Designing a minibinder against a Flavobacteriaceae methyltransferase family protein

The target is a methyltransferase family protein from Flavobacteriaceae, and the sequence used may be just one domain of it. The site lay mainly on its N-terminal helix, which offers both hydrophobic side chains and lysines. All structures and binding effects here were computed, and none should be taken as a laboratory result.

Target sequence: MYKFFQHVKFLLKATNQHGVHSPFVYSYLTKCLYTKHRFHKRKTLNILLKSIDYFNVERVRTNDSGAISQMITEHYPKVSIIESKTDLIFLKKPEKPLIAQILSSTNSISNDCILLIDNIYLDAEHKNIWNDLKNNNRVSVTIDMFYCGAVFFRKEQEKEHFKIRV

Starting design, a binder of 90 residues with three helices: DEEEEEEEEEEEEEEEMELAQILLEELMELLEEEFEEALGKGHPNIAEYKKDLKEMEAELKSGKYSPPEKKVLRQVRAQMKKVVEKLQKQ

Predicted complex (target, then binder):
């Protein structure tokens, strides 16, 4: 299976908080990702729900038509699902045209926006889209967690790419 | 001085090997899950596993990995060969 061997290679190079020297990333790991709270059995959805709380997300954009949007609003009734000026963008998979639209739009990406992409290792095409995204000039920090990837656009941070065990 | 340097290298190597052993246990669990899924569905992923084995050979020669990481890859490869052999006997 393509995913299995990619998982082997990921785990060999991945680190935890002890291999992180960015205060922003270190805090995200220790105060969010590594907390013991389990919202959901799927790693990505658990990460999503934890991140909404940690970043005080109020506005979410997603390419899901129903189930994930419902899950978010059930856990966080104050969160709005909208298309612009979002605090978090959730994609069910890497999609090149949609990512290009997001990256080209000033209304979709604020300095503090997080882009969370599920299924980045599902196949070679998804992995290639993720790798291209890491190289985009608007992207500062990426966190590859195998099951999903988090992308940050904070101008005050140097461009850095992390592989983090979750 | 050589013995002192060797002792420091051994301690670092032991710590790296301990981490690698923990990772290996996780990878063996993942491989076992893949094997059980293949048997349970009755459609073996033998061709995919053989492709992965060839890629592992290339990765081991790539120069990307430290000695402890290479040991983990070799052990995963060995177990995967056993799984493929079992699937082919089915």
């Amino acid at each position: 299976m393509y995913k299995f061997f990619q998982h082997v290679k990921f785990l060999l190079k991945a680190t935890n908080q002890h291999g992180v020297h960015s205060p922003f990333v270190y805090s995200y790991l220790t105060k969010c990702l590594y907390t013991k709270h389990r919202f959901h059995k799927r790693k990505t959805l658990n990460i999503l729900l934890k991140s909404i709380d940690y970043f005080n997300v109020e506005r979410v954009r997603t390419n899901d038509s129903g189930a994930i949007s419902q899950m978010i609003t059930e856990h966080y009734p104050k969160v709005s699902i909208i298309e612009s000026k979002t605090d978090l963008i959730f994609l069910k998979k890497p999609e090149k045209p949609l990512i290009a639209q997001i990256l080209s739009s000033t209304n979709s990406i604020s300095n503090d926006c997080i882009l969370l992409i599920d299924n980045i290792y599902l196949d070679a095409e998804h992995k290639n889209i993720w790798n291209d995204l890491k190289n985009n000039n608007r992207v500062s920090v990426t966190i590859d967690m195998f099951y999903c990837g988090a992308v940050f656009f904070r101008k005050e941070q140097e461009k850095e790419h992390f592989k983090i065990r979750v | 001085d050589e013995e002192e340097e060797e002792e420091e290298e051994e301690e670092e190597e032991e710590e790296e090997m301990e981490l690698a052993q923990i990772l290996l246990e996780e990878l063996m669990e993942l491989l076992e899950e893949e094997f059980e899924e293949a048997l349970g569905k009755g459609h073996p992923n033998i061709a995919e596993y053989k492709k992965d084995l060839k890629e592992m050979e290339a990765e081991l020669k790539s120069g990307k990995y430290s000695p402890p990481e290479k040991k983990v890859l070799r052990q995963v490869r060995a177990q995967m060969k056993k799984v493929v052999e079992k699937l082919q006997k089915q």

A script chose the mutations, all in the binder. Each step was compared with the working design, the best one up to that point.

Step 1 was E48->S + Y65->F. E48, in helix 2, grazed the target's M1 and Y2, while Y65, in the loop after it, rested on target L12 and K13. By the model, this variant was far less likely to bind, and it could not be placed reliably. Serine may have weakened the helix, but the contacts did not explain so large a drop.

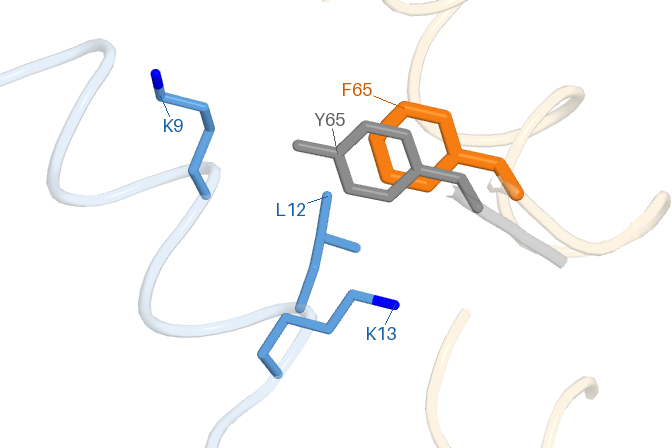
Y65->F laid onto the earlier pose near target K9, L12 and K13, with the old side chain gray, the new one orange and target residues blue. Here and below, any dashes link polar atoms that lie close in one sampled model; some don't hold up in repeat predictions, and the text doesn't count them.

Step 2 tried E55->Q + M56->A, at helix 2 neighbors that both touched the target's F5. The model judged the result less likely to bind and found no dependable pose. Alanine probably left the ring poorly covered, though the lost charge at 55 could also have mattered.

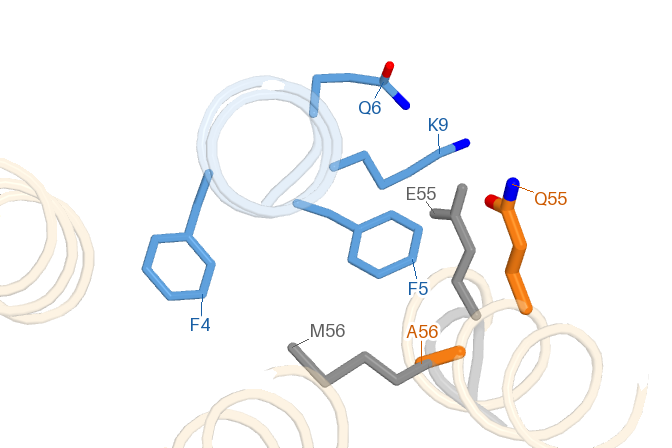
E55->Q + M56->A beside target F4, F5, Q6 and K9.

Step 3 was L27->I + L73->I. From helix 1, L27 contacted target V8 and L11, and from helix 3, L73 met target L12. Predicted binding became more likely, and this became the working design. I27 kept V8 but left L11, while I73 stayed on L12. Isoleucine is as hydrophobic as leucine but branches nearer the backbone, so a better fit is plausible, though neither mutation could be credited alone.

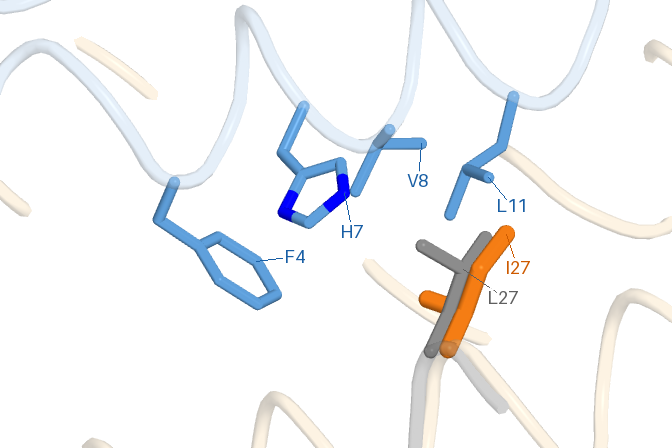
L27->I with target F4, H7, V8 and L11.

Step 4 combined M56->T + E69->Y. M56 lay against target F5, and E69, in helix 3, touched target L12 and formed a salt bridge with K13. The pair was far less likely to bind in the model, with no trustworthy placement. Threonine may have been too short to cover F5, and tyrosine brought a bulky ring in place of a charge.

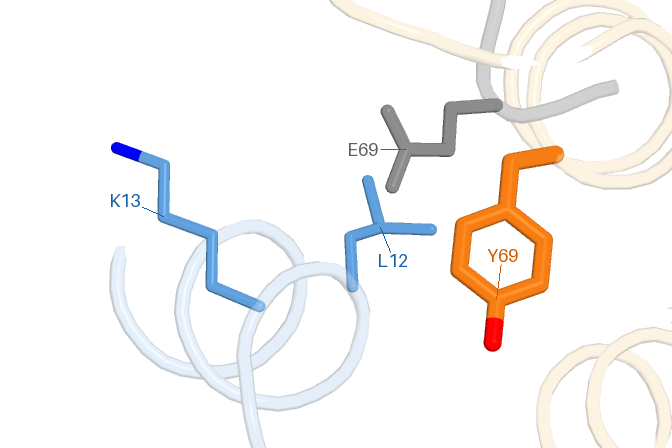
E69->Y next to target L12 and K13.

Step 5 was K64->F + I73->V. The loop residue K64 made a backbone hydrogen bond to target K13, and I73 sat against target L12. Binding was predicted to be far less likely, and the pose became uncertain. Valine may have left a gap beside L12, or phenylalanine may have disturbed the loop.

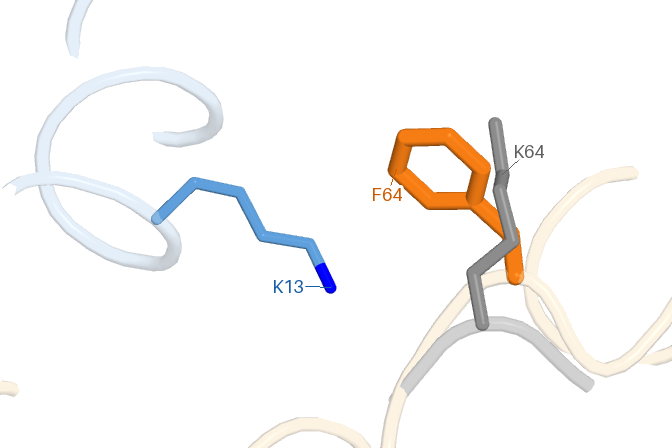
K64->F near target K13.

Step 6 made E55->D + E59->K in helix 2. Both glutamates touched target F5. In the working design E55 also paired with the charge of target K9, while E59 lay along that lysine. The model rated this variant far less likely to bind and could not settle its position. A shortened acid and a new positive charge beside K9 probably suited the patch poorly.

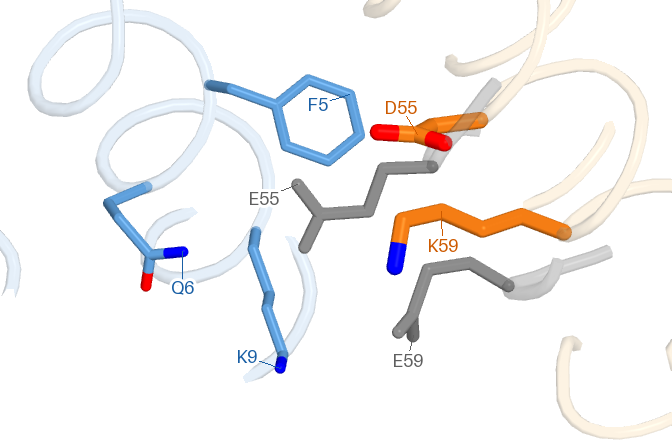
E55->D + E59->K with target F5, Q6 and K9.

Step 7 was E26->R + E69->D. E26, in helix 1, formed a salt bridge with target R165, and E69 formed one with K13 while touching L12. This design came out less likely to bind, by the model. R26 hydrogen-bonded to the backbone of target V166 but sat near the like charge of K43, and D69 kept only L12. The binder's E48, E59 and K64 also lost their contacts with target M1, K9 and K13, respectively. Giving up both salt bridges probably loosened the interface.

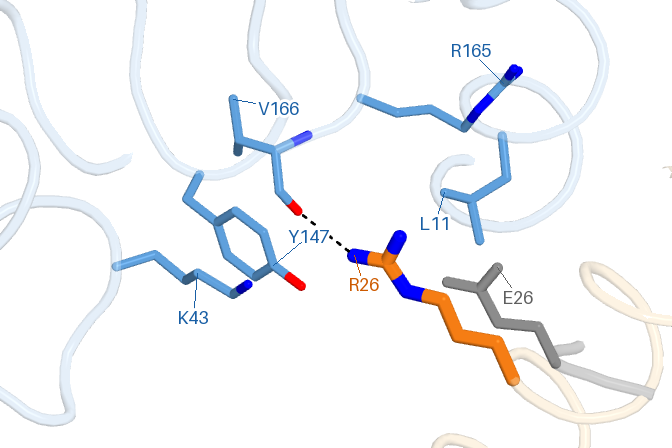
E26->R among target L11, K43, Y147, R165 and V166.

Step 8 paired Y49->F + Y65->F. Y49, in helix 2, touched target M1, and Y65 rested on target L12 and K13. The modelled likelihood of binding hardly moved, so the working design stayed. F49 had no lasting contact, binder N45 took over at M1, and F65 added target K9. Phenylalanine was apparently tolerated at 65, which cast suspicion on E48->S in step 1.

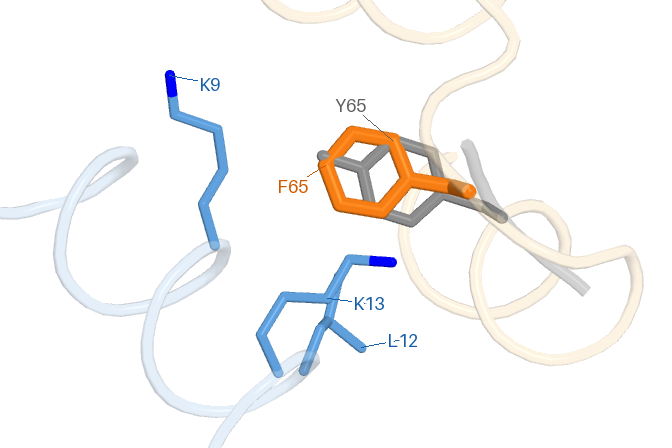
Y65->F beside target K9, L12 and K13.

Step 9 was E34->L + Y65->F. E34, in helix 1, only brushed target M1, and Y65 again started on target L12 and K13. The model found this variant more likely to bind, and it became the working design. L34 reached the target's Y2 and F4, while F65 covered K9, L12 and K13. Binder L23 gained target R165, I73 gained F5, and E48 left M1. Leucine probably suited those aromatic rings better than an acid did. Step 8 hinted that L34 mattered more than F65, but neither was tested alone.

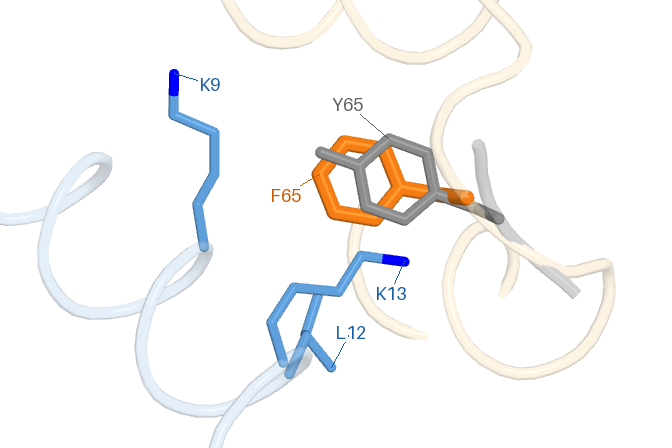
Y65->F with target K9, L12 and K13.

Step 10 tried L30->M + E69->Q. L30, in helix 1, touched target H7, and E69 held target L12 and K13. The variant was about as likely to bind, by the model, and was not kept. M30 spread across target F4, H7 and L11, while Q69 stayed on L12 and traded the salt bridge for a hydrogen bond to its backbone. Any gain may have been offset as binder L34 left target Y2 and binder K51 approached the like charge of target K3.

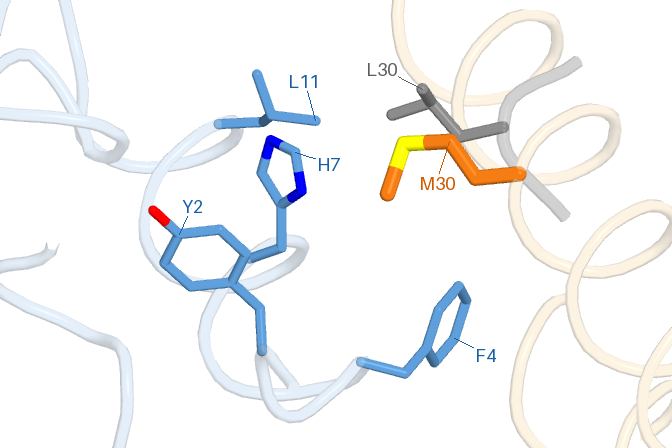
L30->M with target Y2, F4, H7 and L11.

Step 11 was E3->P + E69->Q. The binder's E3 had no lasting target contact, while E69 had its usual partners, L12 and K13. Predicted binding was essentially unchanged, as was the working design. P3 stayed off the interface, and Q69 again bonded to the L12 backbone. Binder M56 gained target F4, and L34 lost Y2. The hydrogen bond seemed a fair substitute for the salt bridge.

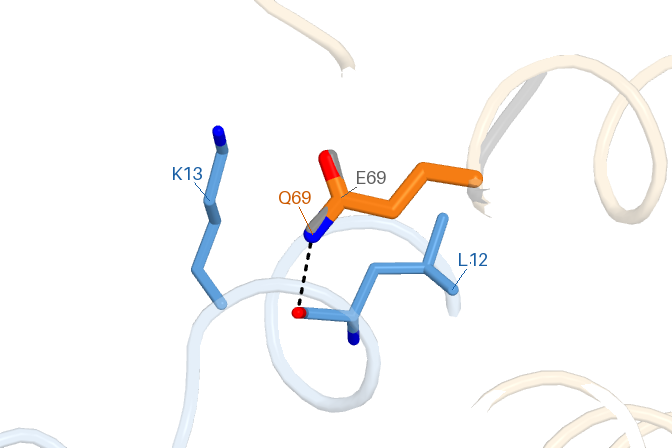
E69->Q beside target L12 and K13.

Step 12 made E2->D + E59->A. The binder's E2 lay off the interface, whereas E59 touched target F5 and K9 and now formed a salt bridge with the latter. By the model, binding became far less likely, with no reliable pose. E59->A was the likelier cause, since alanine has neither the reach nor the charge of glutamate, consistent with step 6.

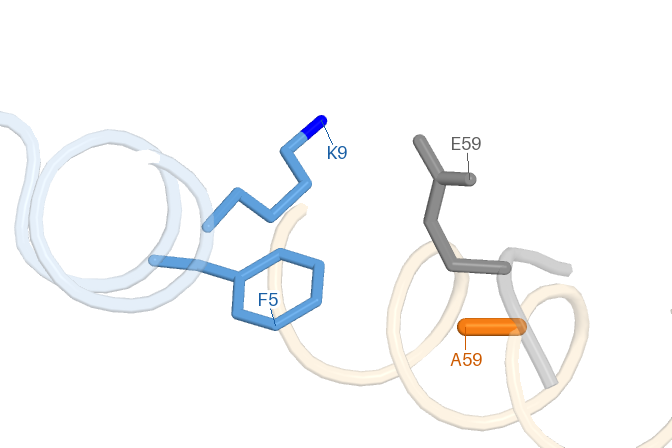
E59->A laid onto the earlier pose near target F5 and K9.

Step 13 was L31->P + E69->K. L31, in helix 1, contacted target F4, and E69 bridged to target K13 beside L12. The model could not place this variant with confidence and rated it far less likely to bind. Proline probably disrupted the helix, and lysine would be expected to repel K13. Either might have sufficed.

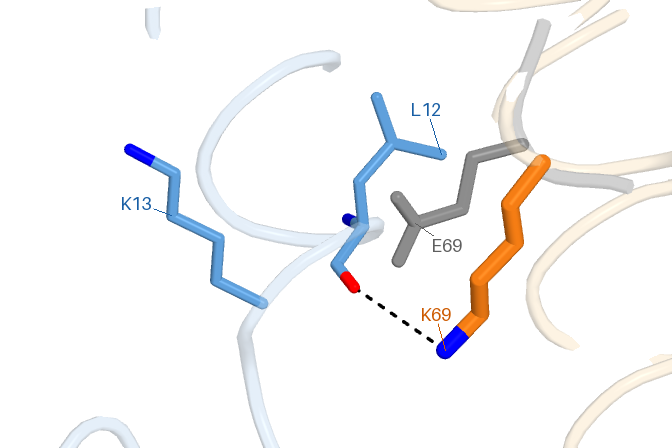
E69->K next to target L12 and K13.

Step 14 combined K64->D + E69->Q, at residues that held target K13 through a backbone hydrogen bond and a salt bridge, respectively. Binding was neither more nor less likely in the model, and the working design stood. D64 kept the backbone bond and added a salt bridge to K13, Q69 bonded to the L12 backbone, and binder L34 again left target Y2. In effect, the charge pair seemed to have moved from 69 to 64.

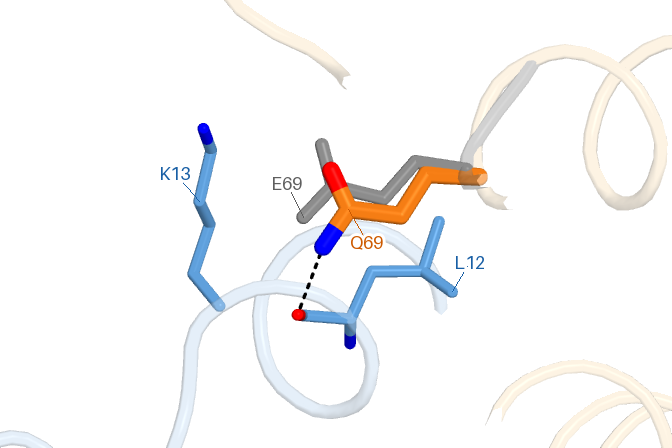
E69->Q with target L12 and K13.

Step 15 was M56->L + K64->D. M56 lay against target F5, and K64 made its backbone bond to target K13. The prediction was that this design was far less likely to bind, and its placement was unreliable. Since D64 had been tolerated in step 14, leucine was the stronger suspect. With alanine and threonine also appearing in poorer variants, position 56 may need methionine's long, unbranched chain.

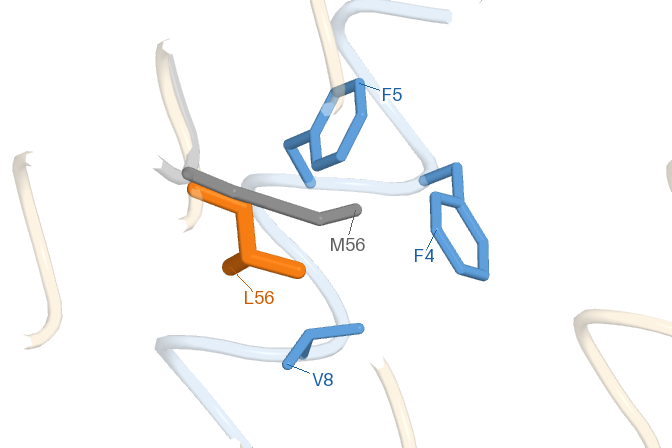
M56->L among target F4, F5 and V8.

Step 16 tried F65->E + E69->D. F65 covered target K9, L12 and K13, and E69 engaged the latter two. The variant was far less likely to bind, by the model, and had no dependable pose. Extra negative charge probably could not replace a ring lying over leucine and the lysines' carbon chains, and aspartate had already missed K13 in step 7.

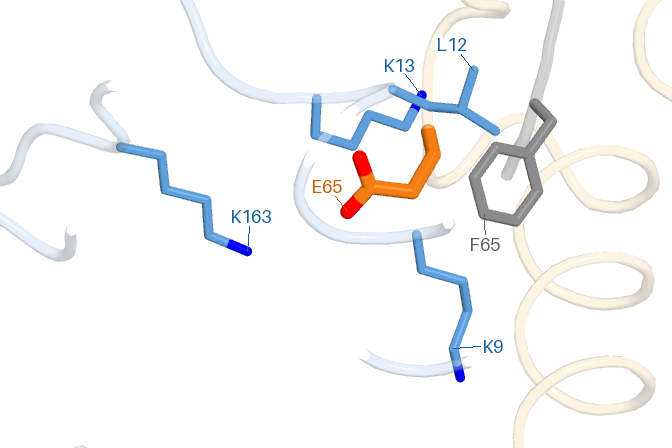
F65->E laid onto the earlier pose near target K9, L12, K13 and K163.

The best design overall came from step 9 and carried L27->I + E34->L + Y65->F + L73->I. The model gave it a confident interface and judged it far more likely to bind than the start.

Final design: DEEEEEEEEEEEEEEEMELAQILLEEIMELLEELFEEALGKGHPNIAEYKKDLKEMEAELKSGKFSPPEKKVIRQVRAQMKKVVEKLQKQ

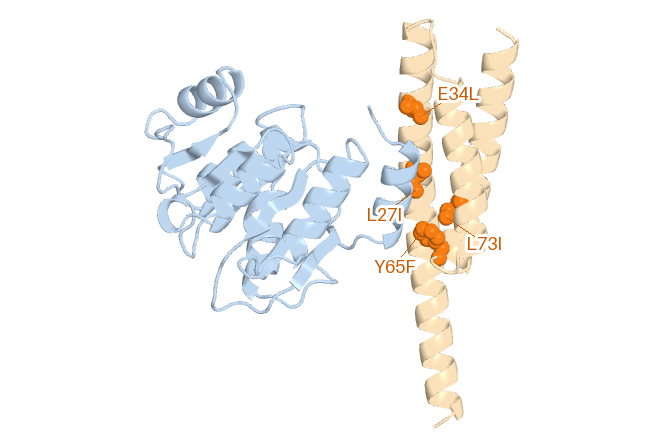
The whole final complex, with the target pale blue, the binder pale orange and the side chains that differ from the start as orange spheres.

For this target, the predictions favored hydrophobic cover around the N-terminal helix, with acids facing its lysines. In the final design, binder I27, L31, L34, V76 and M80 surrounded target F4, and L30 met H7. Binder M56 and I73 lay against target F5, while L23, F65, V72 and I73 enclosed L12. Binder E48 paired with target K3, E55 and E59 with K9, and E69 with K13.

Because mutations came in pairs, single-position preferences remain inferences. The model favored isoleucine at 27 and 73, leucine at 34, methionine at 56, glutamates at 55 and 59, and an aromatic ring at 65. Position 69 accepted glutamate or glutamine, and 64 could take aspartate with its backbone bond intact. The predictions argued against shrinking the side chains around target F5 and L12, putting proline in the contacting part of helix 1, and placing positive charge at 26, 59 or 69, opposite the target's basic residues.